Minibinder variants against a DUF2188 domain-containing protein

The binder covered a surface of the DUF2188 domain-containing protein made of exposed strands, their flanking loops and one side of a helix. The strands offered backbone hydrogen-bonding groups, a histidine and two arginines, while the helix presented hydrophobic side chains beside acidic ones. All structures and effects on binding here are a prediction model's estimates, presumably reasonable but never measured.

Target sequence: MPKGIVLLATPEGWRHSVLTEDGGMHCGRLTDVSVNADPAEARAAAAATVAELAHDFHETRVDVTWNPPREPGSWTAQVTVAASSPNTFP

Starting minibinder, 88 residues: SKISAREFLKRFSKLLKKSGGKFDMELVNKIIDEFGDIVSVIKKNGEYYIFVRKEYKDGVINIIGKALVVKDTENGAVIKLETLYKAL

Predicted starting complex, target first:
């Protein structure tokens, strides 16, 4: 289950890591988000990616809550289970 | 511009061979830098996997075979990196 997101603006694009409750991670680059995109657009795309992962791998709906920004070019979020959802697929 | 699944696998094999079978975050970063439009990387329980995006999964599976696929979802396919390295 996803529990957190790290989103980074890089010269090559928007990079993300999804942290999971088992200590694992899912790392990638946001597709179809311009390197010059507004950070709010990139955050929305990252949240959508996590929602897809939670749905496809866990059949679970999640809420994404972005933390206050602390450093330029870096954003983090907390991921929590939305409503009652079955916990499926490891 | 979009490359074919065969061209992707050729280039990906070259990257994996350069790693010498050492799977770590340095390799993960190189995979994402070069192929982030095609795959993402999953690390779970000390193992590494690629998640091949929907647009490429059928082409990749047709080349490598279904036996290597750990999970086939609507949005992509999960393939264990070590198994793929040995097959390529």
């Amino acid at each position: 289950m996803p529990k957190g997101i790290v989103l980074l603006a890089t010269p090559e694009g928007w990079r993300h890591s999804v942290l999971t409750e088992d200590g694992g991670m899912h790392c990638g680059r946001l597709t179809d988000v311009s390197v010059n995109a507004d950070p709010a657009e990139a955050r929305a795309a990252a949240a959508a990616t996590v929602a897809e992962l939670a749905h496809d791998f866990h059949e679970t709906r999640v809420d994404v809550t972005w933390n206050p920004p602390r450093e330029p070019g870096s954003w983090t979020a907390q991921v929590t289970v939305a409503a009652s959802s079955p916990n499926t697929f490891p | 511009s979009k490359i074919s699944a065969r061209e992707f696998l050729k280039r990906f094999s070259k990257l994996l061979k350069k790693s010498g079978g050492k799977f770590d975050m340095e390799l993960v970063n190189k995979i994402i830098d070069e192929f982030g439009d095609i795959v993402s990387v999953i690390k779970k329980n000390g193992e590494y996997y690629i998640f091949v995006r929907k647009e490429y999964k059928d082409g990749v599976i047709n080349i490598i075979g279904k036996a290597l696929v750990v999970k086939d979802t609507e949005n992509g396919a999960v393939i264990k990196l070590e198994t793929l390295y040995k097959a390529l």

Each trial edited the reference, the best binder so far, which at first was the starting design.

Trial 1 was Ile32→Leu, in the binder's second helix, where the isoleucine lay against target Arg15, Cys27, Gly28 and Arg29. The variant ranked far lower. Leucine reached only target Cys27 and Gly28, and binder Arg53 lost its contact with target Thr31. Since the two side chains are equal in size, isoleucine's branching near the backbone probably fitted this stretch of strand better.

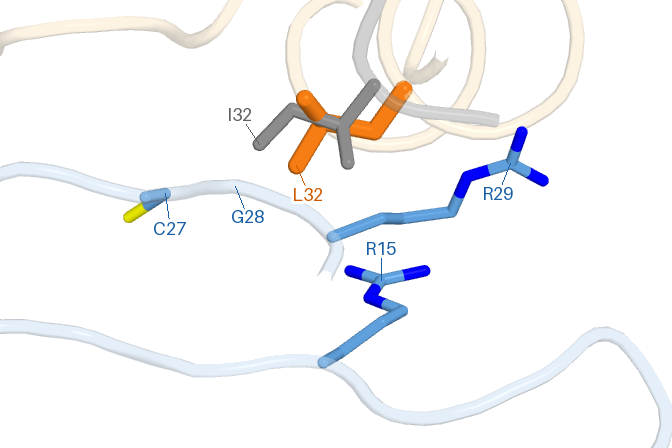
Ile32→Leu, with the old side chain gray, the new one orange, and target Arg15, Cys27, Gly28 and Arg29 blue. Only one of the repeated predictions is pictured each time, with dashes for its possible hydrogen bonds; only those that persist from model to model count as bonds in the text.

Trial 2, Asn29→Thr, replaced a residue of the same helix that hydrogen-bonded to target Arg15. The edit was predicted to strengthen binding, and the variant became the reference. Threonine only grazed that arginine, so the contacts at this position did not explain the gain.

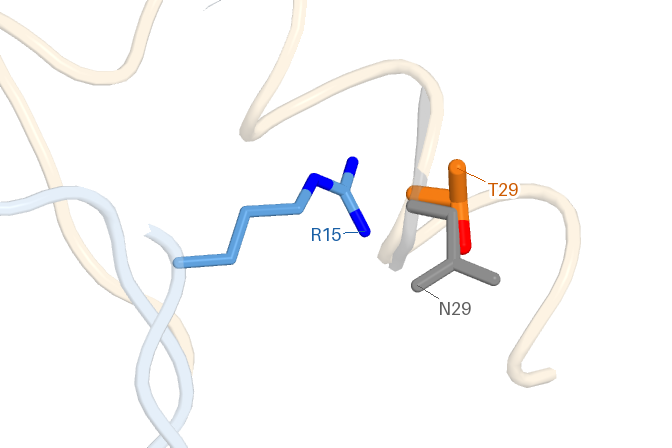
Asn29→Thr beside target Arg15.

Trial 3 made Asp37→Trp in a binder loop, where the aspartate formed a salt bridge with target Arg29. It ranked far below the reference. The binder could not be placed reliably, perhaps because a bulky neutral ring had replaced the arginine's charge partner.

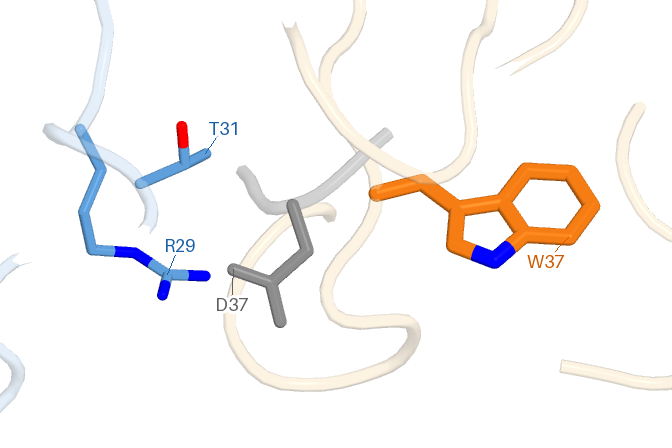
Asp37→Trp laid onto the earlier pose, with target Arg29 and Thr31.

In trial 4 the edit was Ile42→Thr, on the binder's first strand, where isoleucine rested against target His26. Predicted binding weakened greatly. Threonine hydrogen-bonded to that histidine, but binder Phe51 lost its contact with it, and binder Asn75 stopped packing against target Asp56. A small polar side chain apparently could not stand in for the nonpolar bulk.

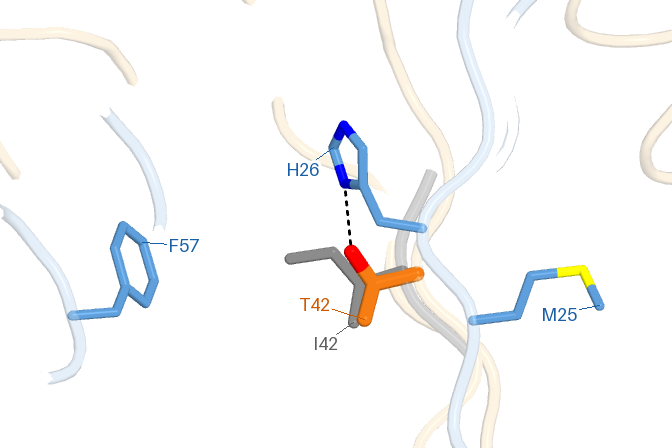
Ile42→Thr with target Met25, His26 and Phe57.

Trial 5 combined Phe35→Val + Gly36→Ser, where the second helix turned into a loop. Both old residues brushed target Arg29, and the glycine also brushed target Thr31. The pair ranked much lower. No dependable binding arrangement emerged, and the effects of removing the ring and restricting the loop could not be separated.

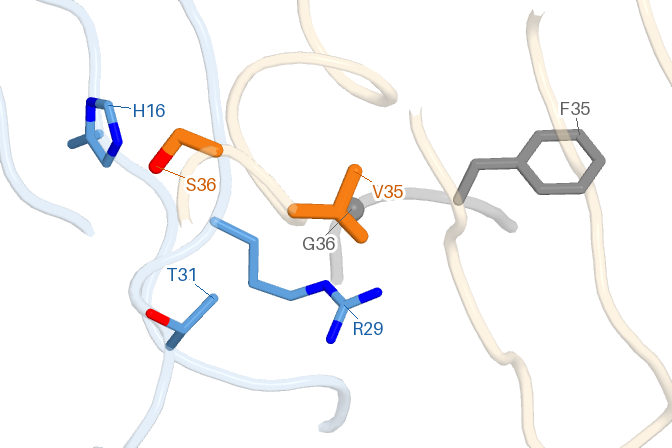
Phe35→Val + Gly36→Ser laid onto the earlier pose, with target His16, Arg29 and Thr31.

Trial 6 was Ile32→Gln. In this reference the isoleucine covered target Cys27, Gly28 and Arg29, with a backbone hydrogen bond to the arginine. The edit was predicted to weaken binding sharply. The binder's placement became uncertain, suggesting that a flexible amide suited this patch poorly compared with a compact hydrophobic group.

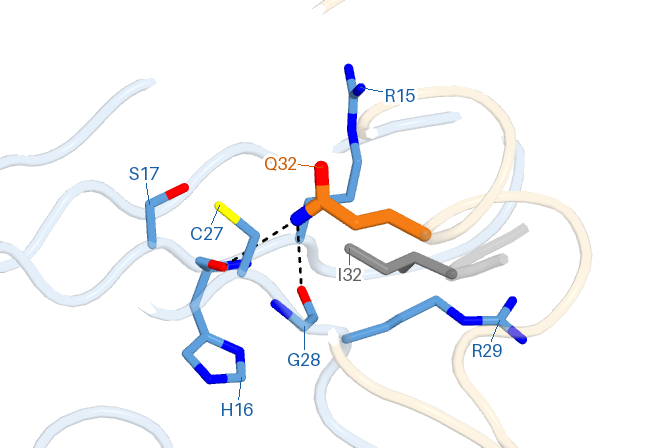
Ile32→Gln with target residues including Arg15, Cys27, Gly28 and Arg29.

Trial 7, Ile42→Gln, changed the strand residue that leaned on target His26. This variant fell far below the reference and had no trustworthy pose. Taken with the threonine result, it suggested that the histidine ring was better met by a nonpolar surface than by a hydrogen-bonding group.

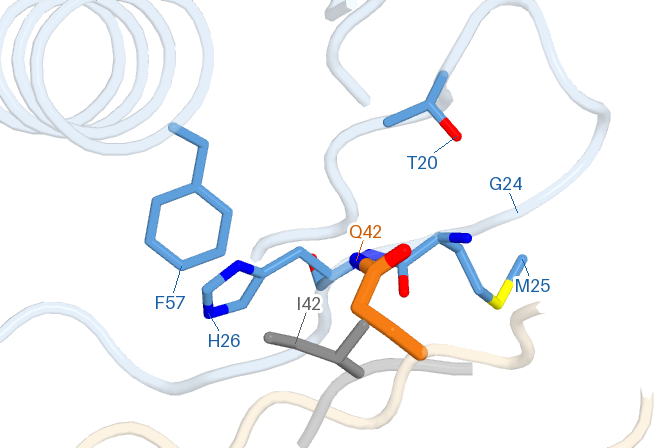
Ile42→Gln laid onto the earlier pose, with target residues including Met25, His26 and Phe57.

Trial 8 paired Gly36→Lys + Lys44→Gly. The loop glycine lightly touched target Arg29 and Thr31, and the lysine, on the first strand, just reached target Asp22. Much weaker binding was predicted. The new contacts could not be assigned. A positive charge near the target arginine or a strand loosened by glycine could each have contributed.

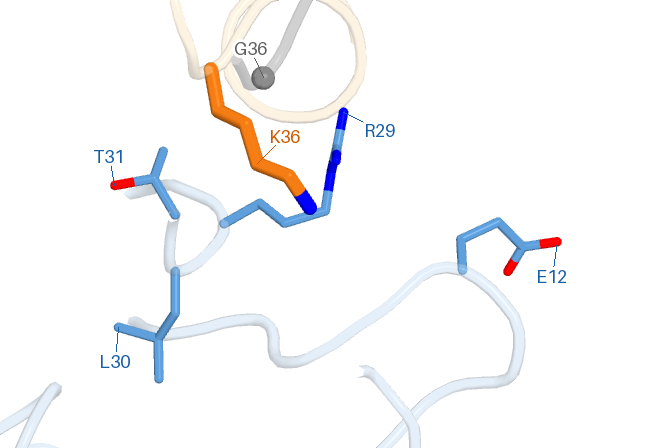
Gly36→Lys laid onto the earlier pose, with target Glu12, Arg29, Leu30 and Thr31.

Trial 9 made Met25→Val + Ile32→Leu in the second helix. Binder Met25 lay against the target's own Met25, and the isoleucine covered target Cys27 through Arg29. The combination ranked far lower. Valine made no consistent contact, and leucine kept the backbone hydrogen bond to target Arg29 but lost the packing there. Packing also disappeared between binder Arg53 and target Thr31, and between binder Asn75 and target Asp56. Leucine alone had been costly in trial 1, so valine's share remained unclear.

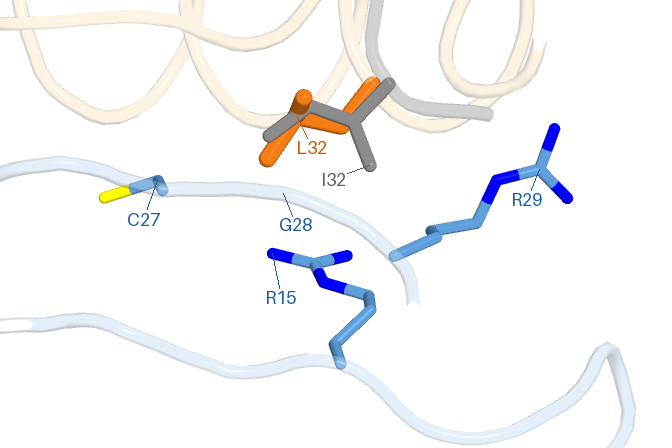
Ile32→Leu with target Arg15, Cys27, Gly28 and Arg29.

Trial 10 was Thr29→Met + Ile32→Asn, replacing a threonine that skimmed target Arg15 and the isoleucine over target Cys27 through Arg29. Together the edits were predicted to weaken binding greatly. The complex had no well-defined arrangement. Earlier single edits made the loss of isoleucine a likely cause, although methionine was not tested alone.

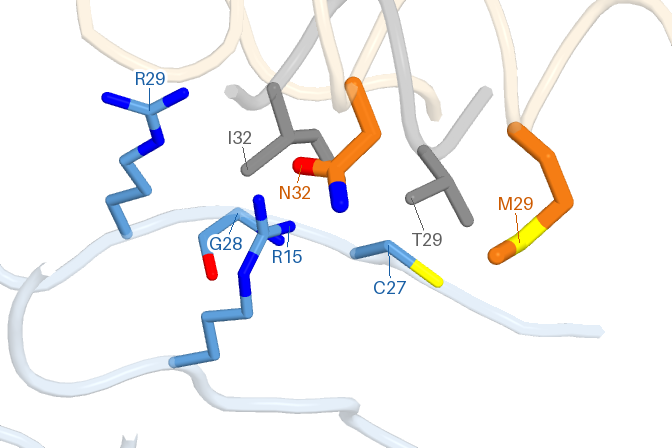
Thr29→Met + Ile32→Asn with target Arg15, Cys27, Gly28 and Arg29.

Trial 11 joined Asp33→Leu + Gly36→Tyr. The aspartate, on the second helix, formed a salt bridge with target Arg15, while the glycine made glancing contact with target Arg29 and Thr31. The ranking dropped steeply. With the binder's position unresolved, both the missing charge pair and a large ring in the loop were plausible explanations.

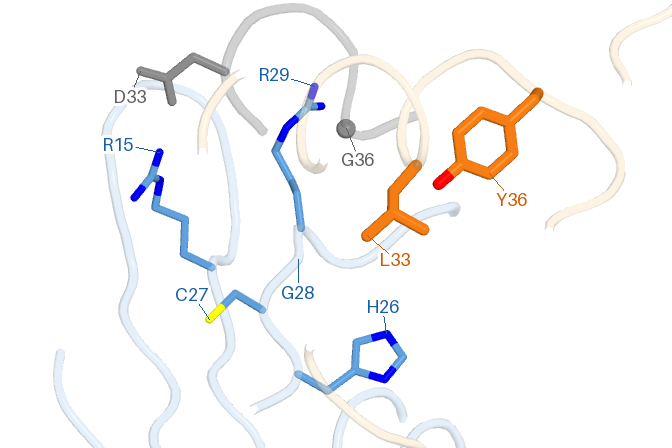
Asp33→Leu + Gly36→Tyr laid onto the earlier pose, with target Arg15 and His26 through Arg29.

Trial 12 combined Phe51→Arg + Tyr85→Phe. The phenylalanine, on the binder's second strand, sat against target His26 and Phe57, whereas the tyrosine, in the fourth helix, had no consistent target contact. The variant ranked higher, and both edits passed into the reference. Arg51 formed salt bridges with target Glu52 and Asp56 while lying against target Leu53 and Phe57. Binder Thr73 and Glu74 gained hydrogen bonds to target Asp56 and His55 respectively, and binder Asn75 reached target Glu52, though binder Ser40 lost its hydrogen bond to target His26. Arginine probably suited this helix because its hydrocarbon stem could meet the nonpolar residues while its charged tip met the acids. Binder Phe85 made no lasting contact, but neither edit was tested alone, so the gain belonged to the pair.

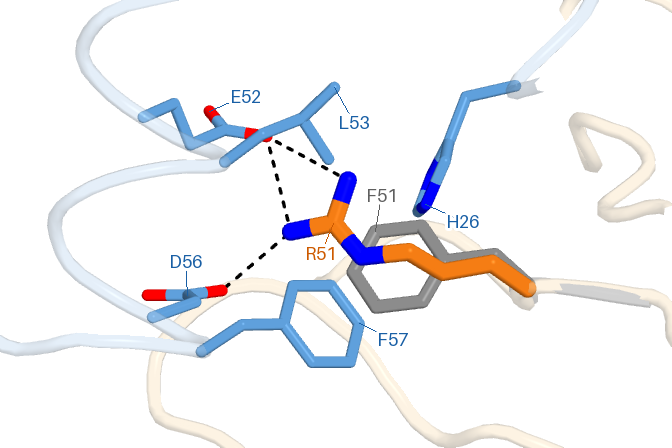
Phe51→Arg with target His26, Glu52, Leu53, Asp56 and Phe57.

Trial 13 made Ser40→Val + Val41→Ser on the first strand. The serine grazed target Cys27 and Gly28, and the valine paired backbone to backbone with target Cys27. The swap was predicted to weaken binding by a wide margin. The backbone bond to target Cys27 moved to Val40, Ser41 hydrogen-bonded to target His26, and binder Ile42 left that histidine to pair with target Met25. Binder Val39 now touched the histidine, but binder Ile32 lost target Cys27 and binder Asp37 lost its salt bridge to target Arg29. The strand pairing seemed to have slipped by one residue, disturbing the neighbouring contacts.

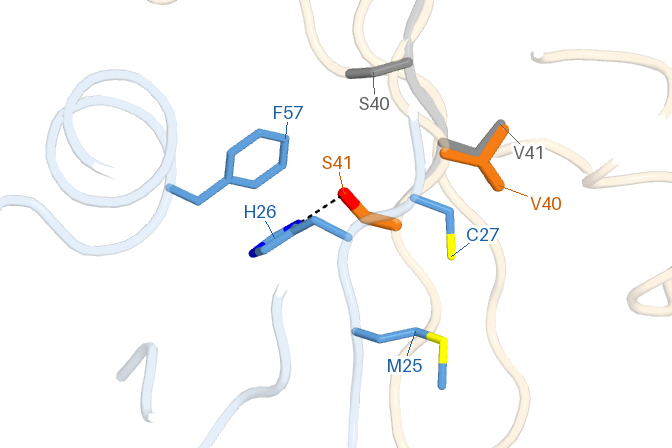
Ser40→Val + Val41→Ser, the old binder laid onto the new pose, with target Met25, His26, Cys27 and Phe57.

Trial 14, Phe35→Trp, altered a helix residue in only marginal contact with target Arg29. Predicted binding was essentially unchanged, and the reference kept phenylalanine. Tryptophan touched the arginine just as lightly, suggesting that either large aromatic could fill this position.

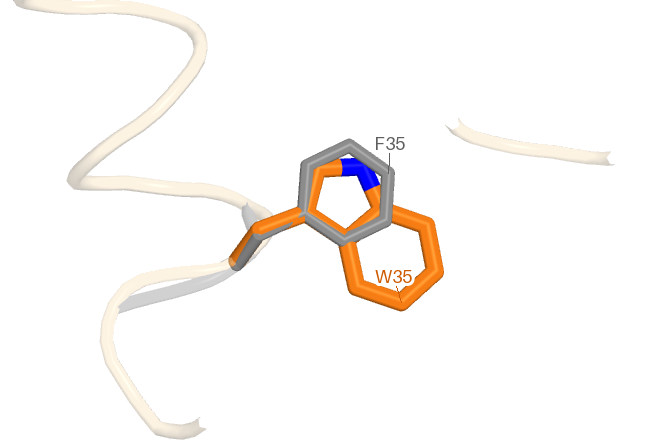
Phe35→Trp, with no target residue near enough to be drawn.

Trial 15 was Phe35→Asp, at the same ring on the fringe of target Arg29. It ranked far lower, and the binder had no reliable placement. So faint a target contact hardly explained the loss. Given that tryptophan was tolerated, the ring may have supported the binder's own fold.

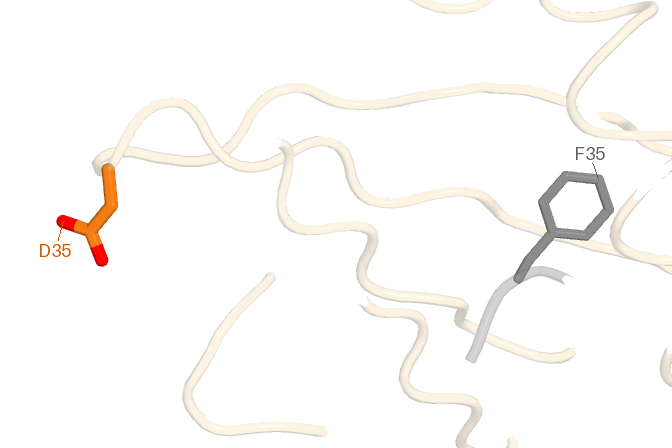
Phe35→Asp laid onto the earlier pose, with no target residue near enough to be drawn.

Trial 16 paired Ile32→Lys + Glu74→Arg. The isoleucine lay over target Cys27 through Arg29, and the loop glutamate hydrogen-bonded to target His55 while sitting near the like charge of target Asp56. A large weakening of binding was predicted. No pose could be trusted. Lysine near target Arg15 and Arg29 probably added repulsion to lost packing, which could have hidden any benefit of reversing the loop's charge.

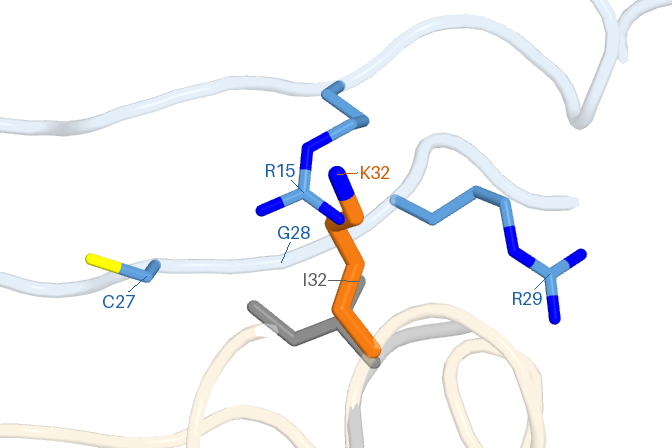
Ile32→Lys laid onto the earlier pose, with target Arg15, Cys27, Gly28 and Arg29.

Trial 17 combined Gly36→Trp + Lys43→Gln. The glycine brushed target Arg29 and Thr31, and the lysine, on the first strand, shared a backbone hydrogen bond with target Met25. The variant ranked much lower, with its position on the target uncertain. Glutamine could in principle keep a backbone bond, so crowding by tryptophan was plausible, but the edits were not separated.

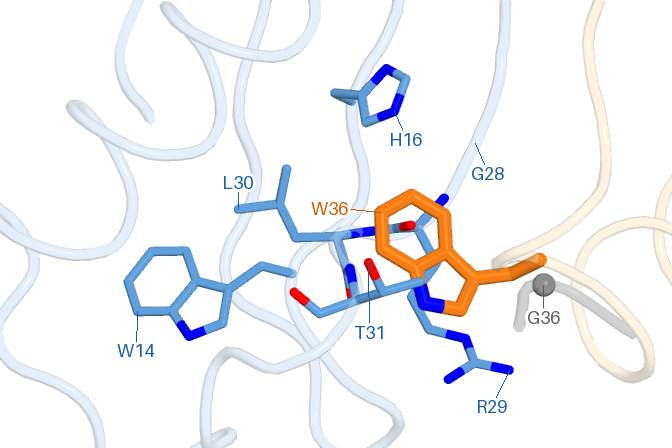
Gly36→Trp laid onto the earlier pose, with target Trp14, His16 and Gly28 through Thr31.

The best design was the trial 12 variant, carrying Asn29→Thr + Phe51→Arg + Tyr85→Phe. It ranked far higher than the start, and its interface was predicted with confidence.

Final sequence: SKISAREFLKRFSKLLKKSGGKFDMELVTKIIDEFGDIVSVIKKNGEYYIRVRKEYKDGVINIIGKALVVKDTENGAVIKLETLFKAL

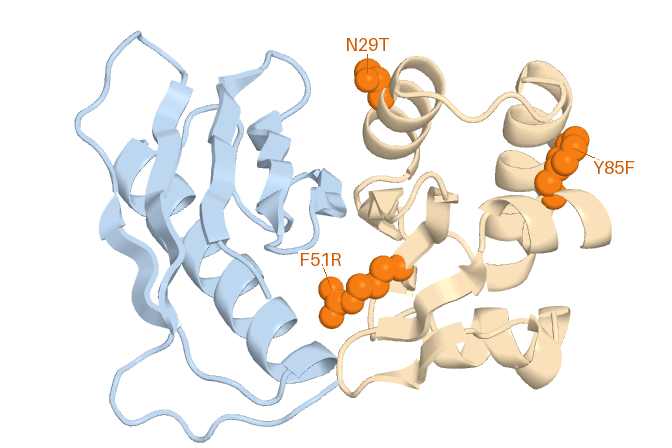
The final complex, with the target pale blue, the binder pale orange and the side chains that differ from the start as orange spheres.

Along the target's strand, the predictions favored a binder strand held in register, with the backbones of binder Val41 and Lys43 paired to target Cys27 and Met25, and a nonpolar Ile42 against target His26. They favored isoleucine specifically at binder position 32, over target Cys27 through Arg29. Around these contacts, binder Asp33, Asp37 and Lys44 formed salt bridges with target Arg15, Arg29 and Asp22 respectively, and binder Arg53 met the backbone of target Arg29 and lay against target Thr31.

On the target's helix, the favored design matched both charge and nonpolar surface. Binder Arg51 bridged target Glu52 and Asp56 and joined binder Lys71 and Val78 around target Phe57, while the polar binder residues 73 to 75 hydrogen-bonded to target His55 and Asp56. The predictions argued against replacing binder Ile32 even with leucine, making position 42 polar, shifting the strand pairing, trading the aspartates for hydrophobic residues, or giving up the large aromatic at position 35. Keeping binder Gly36 also looked prudent, although it was only ever changed alongside another residue.